# Nanobody variants against bacterial beta-barrel assembly-enhancing protease

The target was the bacterial beta-barrel assembly-enhancing protease.

Target sequence: MSESTRRQKLEQMLAQEPDDPFLQYALAIECAAQGDTPTALDWFEKLTREHPDYIPAYYQYGKLLLQLGHQREAEQVLQRGIREAHRAGELHAAEEMEALLTGLA

Starting nanobody, numbered sequentially along the chain: EVQLVESGGGLVQAGGSLRLSCAASGSISDRLSLRWYRQAPGKQRELVASIEDGSFTRYVDSVKGRFTISRDNAENTLYLQMNSLKPEDTAVYYCWDFSFSGDIGRYWGQGTQVTVSS

The predicted pose of the binder on its target:
């Protein structure tokens, strides 16, 4: 009930601002939480392709891929995220993604 | 439901500074996004700055290096420090928030008017 309402609200907001990386990010997270993994992965892929400087996406995308057992894809996503975080000076984000890679954290 | 009230606007000469405040009626510590928008006369509301996922900040290109978004979770307040103001910054400024746990997002307050004279 409330999950369906949250997703519908996010979809309506994104329809009005389709290029907003935060709304794409929030929708990906909501889809994953609802178990619609194919849709979540599609949004994360689009988000990182169209907004490579949106650092939060890489951690969540990589974490989802690890949860699904897609270790090679997760490593590629997280390594790209680490590079983008360093380029942007987001050192804490880089450290969190590094920890996820090494410790399976 | 959390309500947001903007304040701190005013009339300022070009090159001047203002600090806007957004007082929340409840906790903002769990918000996935906290934002400032602005709307100039005859234009659509546009994003100015955001804090996303707790700490990741974003700015529209026209304000980078001049504006700083920040928050004080203990005071439930979002701030926008505006330096080196230009006439094109003239607008009504609004704050906005998003949380998965709440029924929050699209409720716009009255905003706070910023007018920058040359």
């Amino acid at each position: 009930m409330s999950e369906s309402t949250r997703r519908q609200k996010l979809e309506q907001m994104l329809a009005q601002e389709p290029d907003d990386p935060f709304l794409q990010y929030a929708l990906a997270i909501e889809c994953a939480a609802q178990g619609d993994t194919p849709t979540a992965l599609d949004w994360f892929e689009k988000l990182t392709r169209e907004h490579p400087d949106y650092i939060p996406a890489y951690y969540q995308y990589g974490k989802l891929l690890l949860q699904l057992g897609h270790q090679r894809e997760a490593e590629q996503v997280l390594q790209r995220g680490i590079r983008e975080a360093h380029r942007a000076g987001e050192l804490h984000a880089a450290e969190e993604m590094e920890a996820l890679l090494t410790g399976l954290a | 439901e959390v309500q947001l009230v903007e304040s701190g606007g005013g009339l300022v000469q070009a090159g001047g500074s203002l600090r806007l405040s957004c007082a929340a009626s409840g906790s903002i510590s769990d918000r996935l996004s906290l934002r400032w928008y602005r709307q100039a006369p005859g234009k659509q509301r546009e994003l100015v700055a955001s804090i996303e996922d707790g700490s990741f900040t974003r700015y529209v290109d026209s304000v980078k290096g001049r504006f700083t978004i920040s928050r004080d979770n203990a005071e439930n307040t979002l701030y926008l420090q505006m330096n080196s103001l230009k006439p094109e910054d003239t607008a009504v400024y609004y704050c906005w928030d998003f949380s998965f746990s709440g029924d929050i997002g699209r409720y716009w307050g009255q905003g706070t008017q910023v007018t920058v004279s040359s």

Every structure and binding outcome described here was predicted by computation, and none was measured.

## E52V+I104Q

E52V+I104Q was predicted to weaken binding relative to the starting design, which stayed the parent. In CDR2, E52 had hydrogen bonded to target Y54. Valine cannot do that, and it settled against target Y25 and P56. In CDR3, Q104 lost a backbone hydrogen bond to target K9. The nanobody shifted, breaking its R35 salt bridge to target D20.

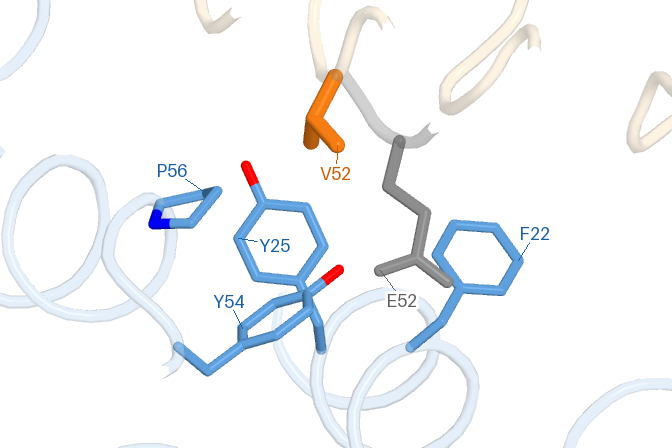
E52V with target F22, Y25, Y54 and P56, showing the old side chain in gray, the new in orange and the target in blue. Here and below, any dashes link polar atoms that lie close in one sampled model; some don't hold up in repeat predictions, and the text doesn't count them.

## F98M+F100P+R106G

F98M+F100P+R106G came out far behind in the prediction. The CDR3 phenylalanines had covered a largely hydrophobic patch including target L10, F22, A26 and I29, while binder R106 lay against target M13. Losing that cover may have been costly, but the variant could not be placed reliably.

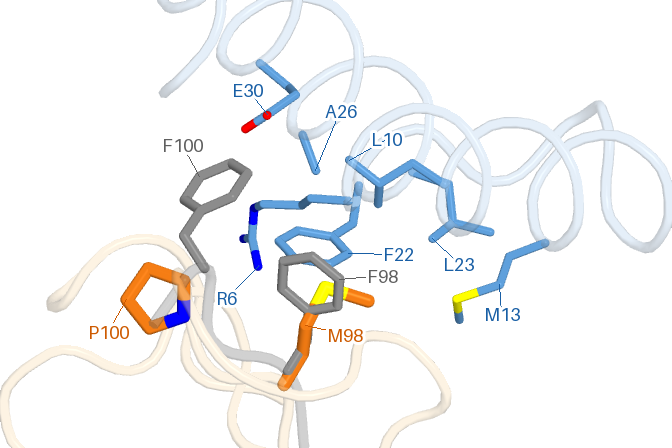
F98M and F100P with target L10, F22 and A26.

## L32H+D53T

L32H+D53T was expected to hurt. Binder H32 still met target F22, but T53 lost the aspartate's hydrogen bond to target Y25 and only grazed target P56, and the nanobody moved. A carboxylate probably suits that tyrosine hydroxyl better.

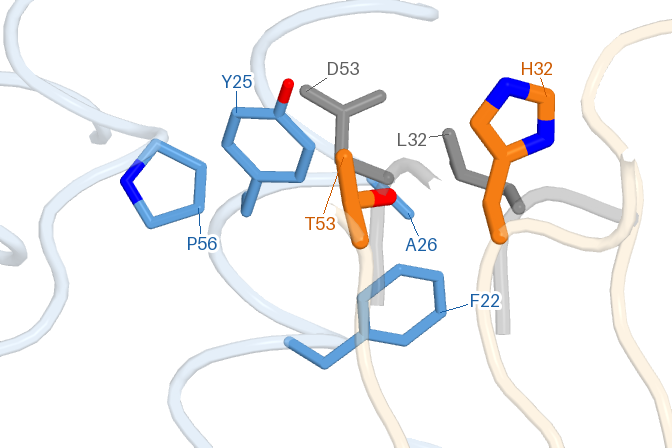
L32H and D53T with target F22, Y25 and P56.

## G54F+S55Q

G54F+S55Q was predicted to strengthen binding and became the parent. Neither CDR2 position had made a lasting contact. Q55 still made none, but F54 reached target P56, Y59 and E96. Burying a ring against proline and tyrosine is the likeliest explanation, although the changes were not tested separately.

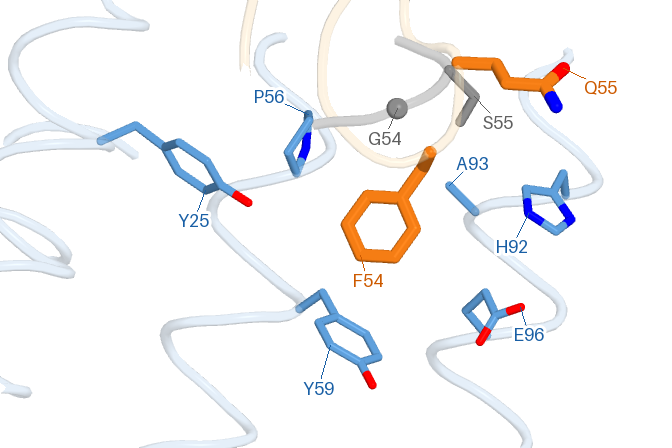
G54F and S55Q with target P56, Y59 and E96, the old binder overlaid on the new pose.

## E52D+F54P+F56Y+F100L

The prediction put E52D+F54P+F56Y+F100L far behind the new parent. Binder D52 kept the hydrogen bond to target Y54, but P54 lost target P56, Y56 lost target Y54, and L100 retained only target I29. Binder D53 also let go of target Y25, suggesting a general loosening of CDR2.

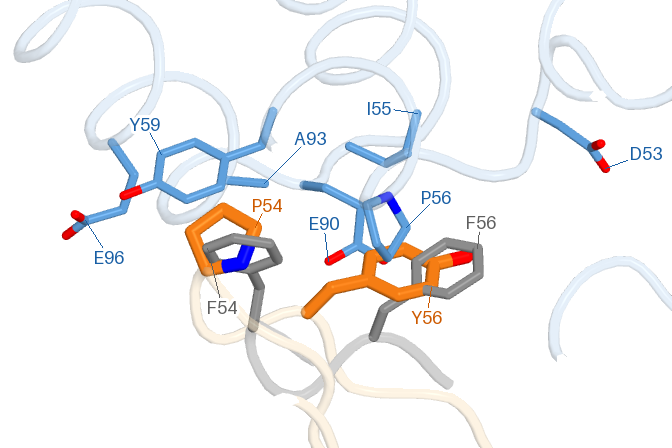
F56Y and F54P with target I55, P56, Y59 and E90.

## S33R+D53S+F54A+I104L

S33R+D53S+F54A+I104L was expected to hurt badly. No dependable complex emerged, leaving the cause uncertain. The changes did remove both the carboxylate that bonded to target Y25 and the ring that covered target P56 and Y59.

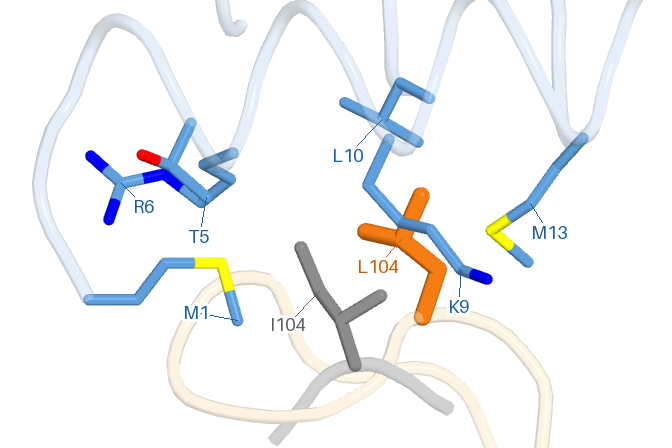
I104L with target R6, K9 and L10, the variant overlaid on the earlier design's pose.

## L32I+S33R+F56R+G105E

L32I+S33R+F56R+G105E was predicted to weaken binding greatly. Binder R33, R56 and E105 formed salt bridges with target D20, E90 and K9, respectively. However, binder R35 lost its own bridge to target D20, and binder positions 52, 56 and 58 stopped packing against target Y54. Surface ion pairs compete with water and may not have repaid those losses.

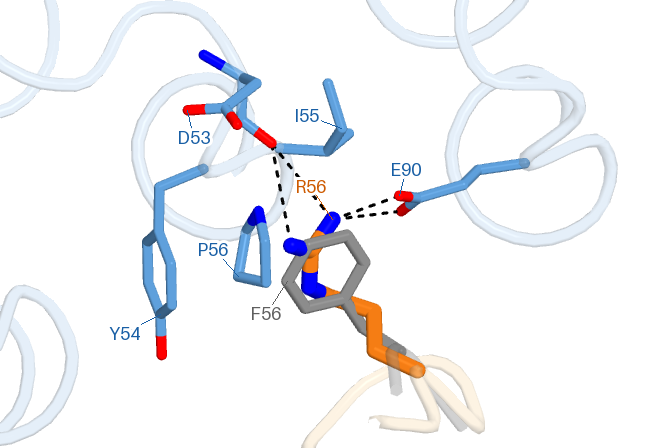
F56R with target D53, Y54, P56 and E90.

## F56H+F100L+S101G+G102E

F56H+F100L+S101G+G102E came out ahead in the prediction and was carried forward. H56 kept the phenylalanine's packing against target Y54, I55, P56 and E90, and added hydrogen bonds to target E90 and the backbone of target D53. A ring with polar nitrogens seems well suited here, though the gain cannot be assigned to it alone.

In CDR3, L100 touched the target more lightly than phenylalanine had, G101 and E102 made little or no contact, and F98 picked up target L23.

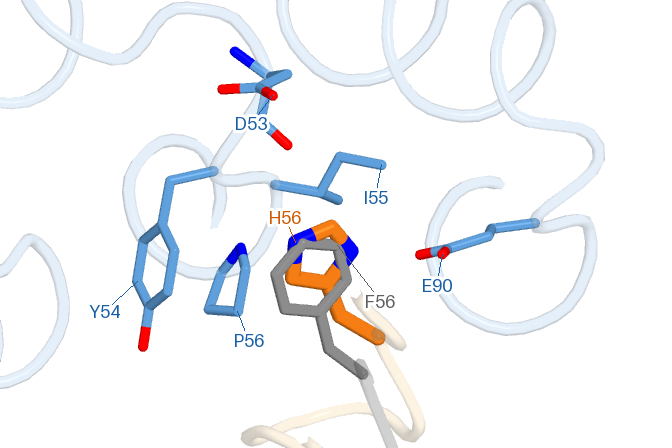
F56H with target D53, Y54, I55, P56 and E90.

## F54G+H56F+L100W+R106G

With F54G+H56F+L100W+R106G, binding was predicted to weaken sharply. The CDR2 reversions erased the packing of binder F54 and the hydrogen bonds of H56. G106 gave up a hydrogen bond to target Q16 and a salt bridge to target E17. W100 lay against target R6, L10 and A26, apparently without compensating.

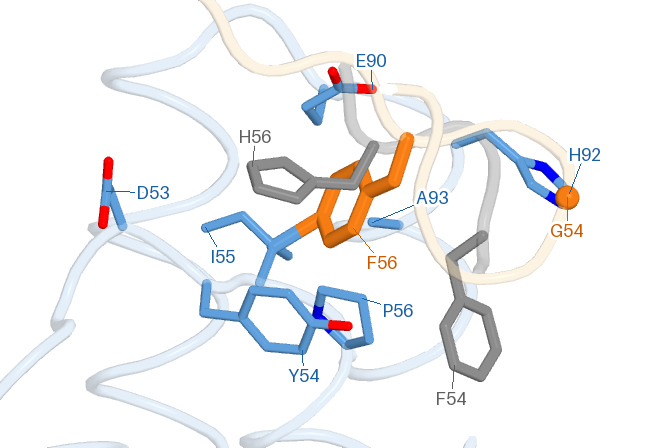
H56F and F54G with target D53, P56 and E90.

## F54P+F98Y+L100Y+G105S

F54P+F98Y+L100Y+G105S fell far behind in the prediction. The nanobody shifted, with its Y98, Y37 and R35 all engaging target E17. Meanwhile binder P54 made no lasting contact, and the CDR2 hydrogen bonds to target Y54 and Y25 disappeared. The new polar contacts seem to have come at the expense of CDR2.

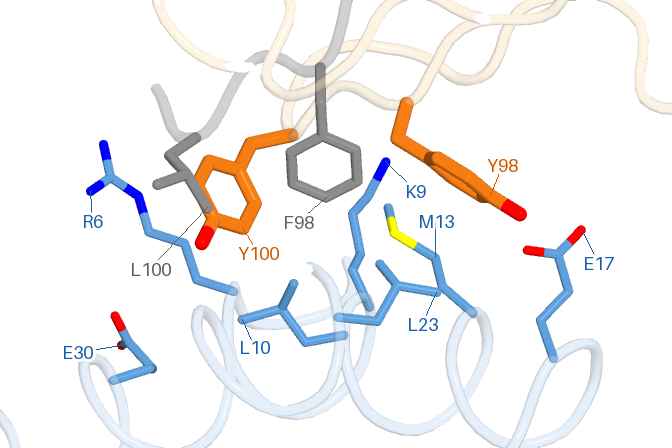
F98Y and L100Y with target R6, K9, M13 and E17.

## L32F+D53N+F54I+F98Y

L32F+D53N+F54I+F98Y was expected to hurt severely. The replaced residues had spanned the site, contacting target F22, Y25, P56 and Y59 among others. With no trustworthy placement of the variant, the contacts could not show which change mattered.

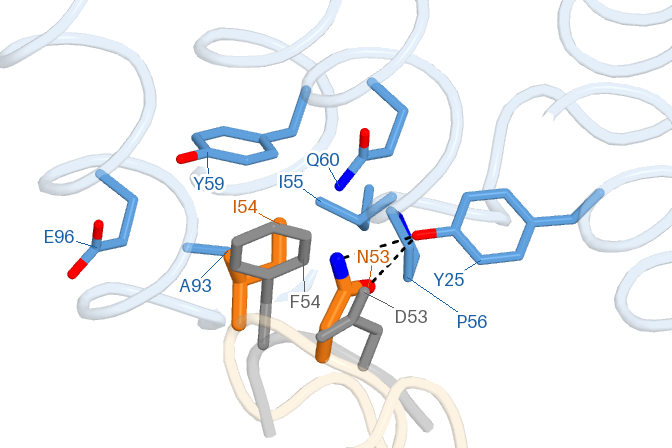
F54I and D53N with target Y25, P56 and Y59.

## L32I+I104L+R106V

L32I+I104L+R106V came out about level in the prediction, so the parent stayed. I32 kept target F22 and added target Y25, while L104 held target R6, K9 and L10. V106 lost the arginine's polar contacts with target Q16 and E17. Gains and losses may have cancelled, or each may have mattered little.

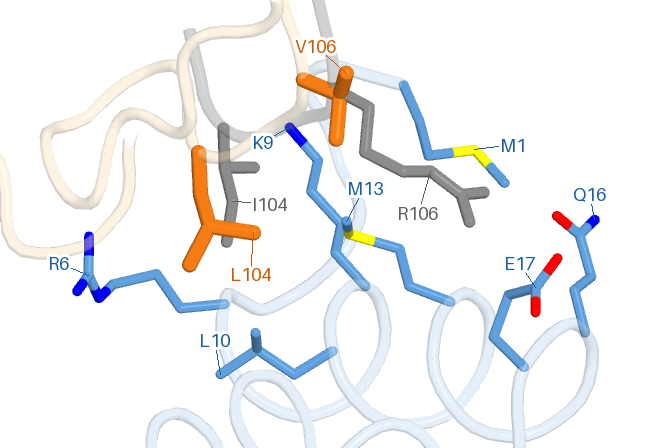
I104L and R106V with target K9, M13, Q16 and E17.

## F54R+L100E

F54R+L100E was predicted to weaken binding by a wide margin. R54 found no stable partner, even though the phenylalanine had lain against acidic target E96, and E100 only brushed target R6. Binder H56 and T57 also lost hydrogen bonds. Complementary charge was apparently no substitute for ring packing.

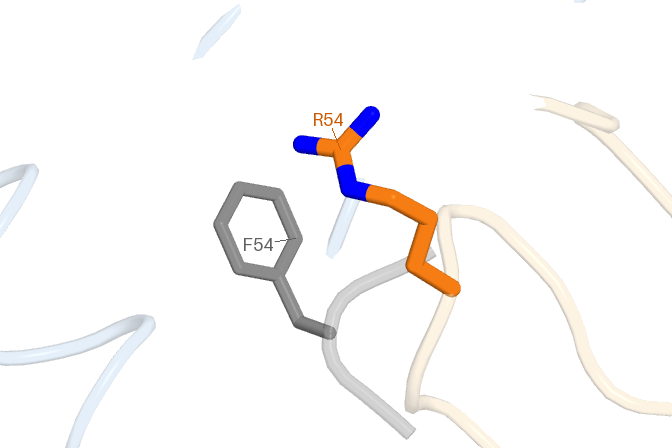
F54R, with the old binder overlaid on the new pose and no target residue near enough to draw.

## S33K+R35S+F54M+L100R

S33K+R35S+F54M+L100R landed far behind in the prediction. M54 covered much the same surface as phenylalanine, and K33 still met target F22. The likelier problems were that S35 could not bridge to target D20 and that binder H56 lost contacts with target D53 and I55.

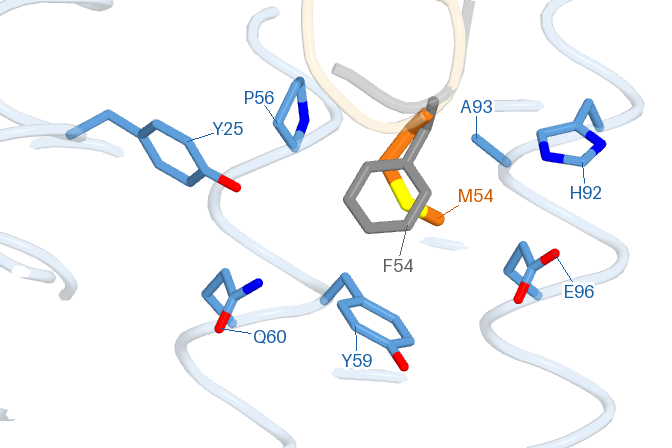
F54M with target P56, Y59, A93 and E96.

## D53F+H56R

D53F+H56R was expected to hurt greatly, and its binding geometry was unresolved. Both parent residues had combined hydrogen bonding with packing around target P56, where larger side chains may not fit.

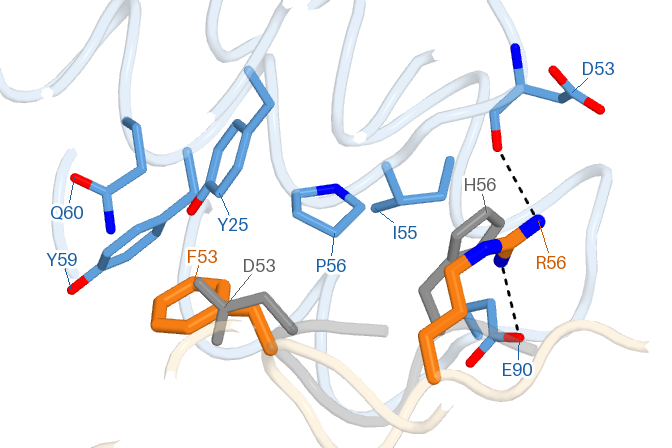
H56R and D53F with target Y25, P56 and E90.

## D53Y+T57K+R58L+W96Y

Predicted binding weakened steeply with D53Y+T57K+R58L+W96Y. In the parent, these positions had engaged target Y25, E90, Y54 and F22, respectively. No reliable model resulted, so bulk at binder position 53 was again only a suspect.

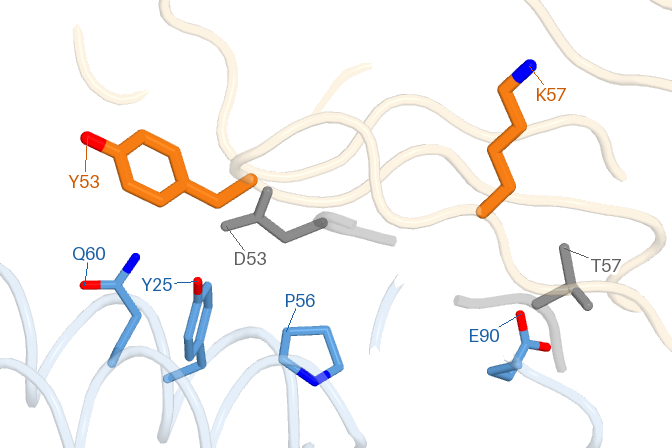
D53Y and T57K with target Y25, P56, Q60 and E90.

## L32I+S99D+I104L

L32I+S99D+I104L was expected to help and became the parent. I32 again added packing against target Y25. D99, like the serine, had no lasting contact, but new backbone hydrogen bonds joined binder E102 to target R6, and binder D103 and L104 to target K9. Binder F98 lost target L10 and L23.

L32I+I104L had been neutral alongside R106V, so the difference could reflect D99 shaping the loop, the retention of R106, or both.

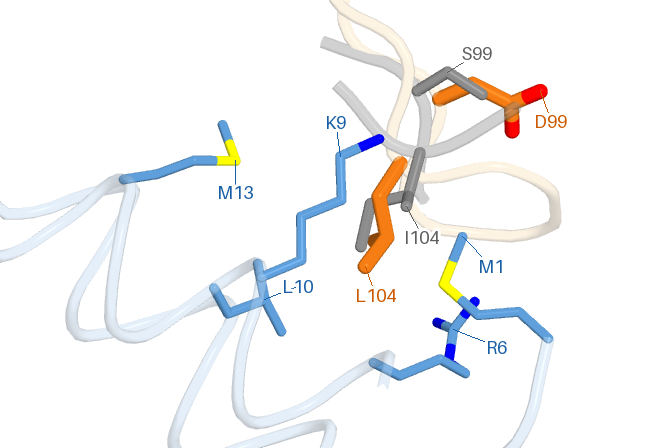
I104L and S99D with target R6, K9 and L10.

## E52D+F54P

E52D+F54P came out far behind in the prediction. D52 preserved the hydrogen bond to target Y54, but P54 lost the phenylalanine's packing. Binder D53 came away from target Y25, as in both earlier F54P variants, which suggests that proline distorted the loop.

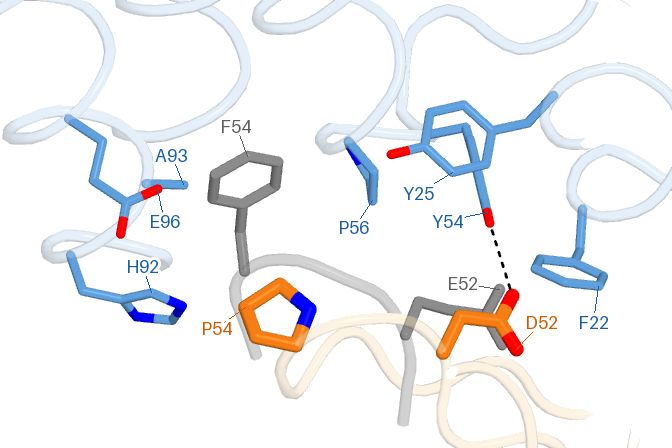
F54P and E52D with target Y25, Y54, P56 and E96.

## The final design

The best design carried L32I+G54F+S55Q+F56H+S99D+F100L+S101G+G102E+I104L and came out far ahead of the start in the prediction, with a confidently modelled interface.

Final sequence: EVQLVESGGGLVQAGGSLRLSCAASGSISDRISLRWYRQAPGKQRELVASIEDFQHTRYVDSVKGRFTISRDNAENTLYLQMNSLKPEDTAVYYCWDFDLGEDLGRYWGQGTQVTVSS

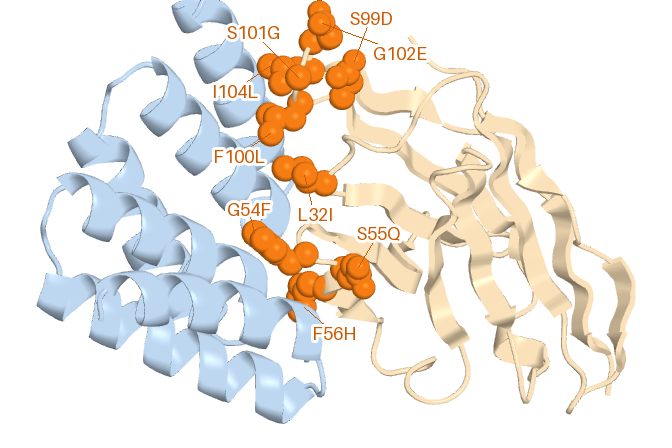
The final complex, with the target pale blue, the binder pale orange and side chains that differ from the start as orange spheres.

## What this target wants from a binder

The predictions favored a CDR2 that mixed ring packing with hydrogen bonds. That meant carboxylates at binder positions 52 and 53 for target Y54 and Y25, phenylalanine at 54 for target P56 and Y59, and histidine at 56 for target E90 and the backbone of target D53.

Elsewhere, they favored hydrophobic binder residues I32, W96 and F98 around target F22, with binder R35 paired to target D20. CDR3 did best with backbone hydrogen bonds to target R6 and K9 and an aliphatic side chain at binder position 104, while position 100 did not need a ring.

The predictions argued against replacing binder D53 or F54, putting proline at binder position 54, or trading established packing for new salt bridges. Every variant combined several changes, so these preferences remain inferences.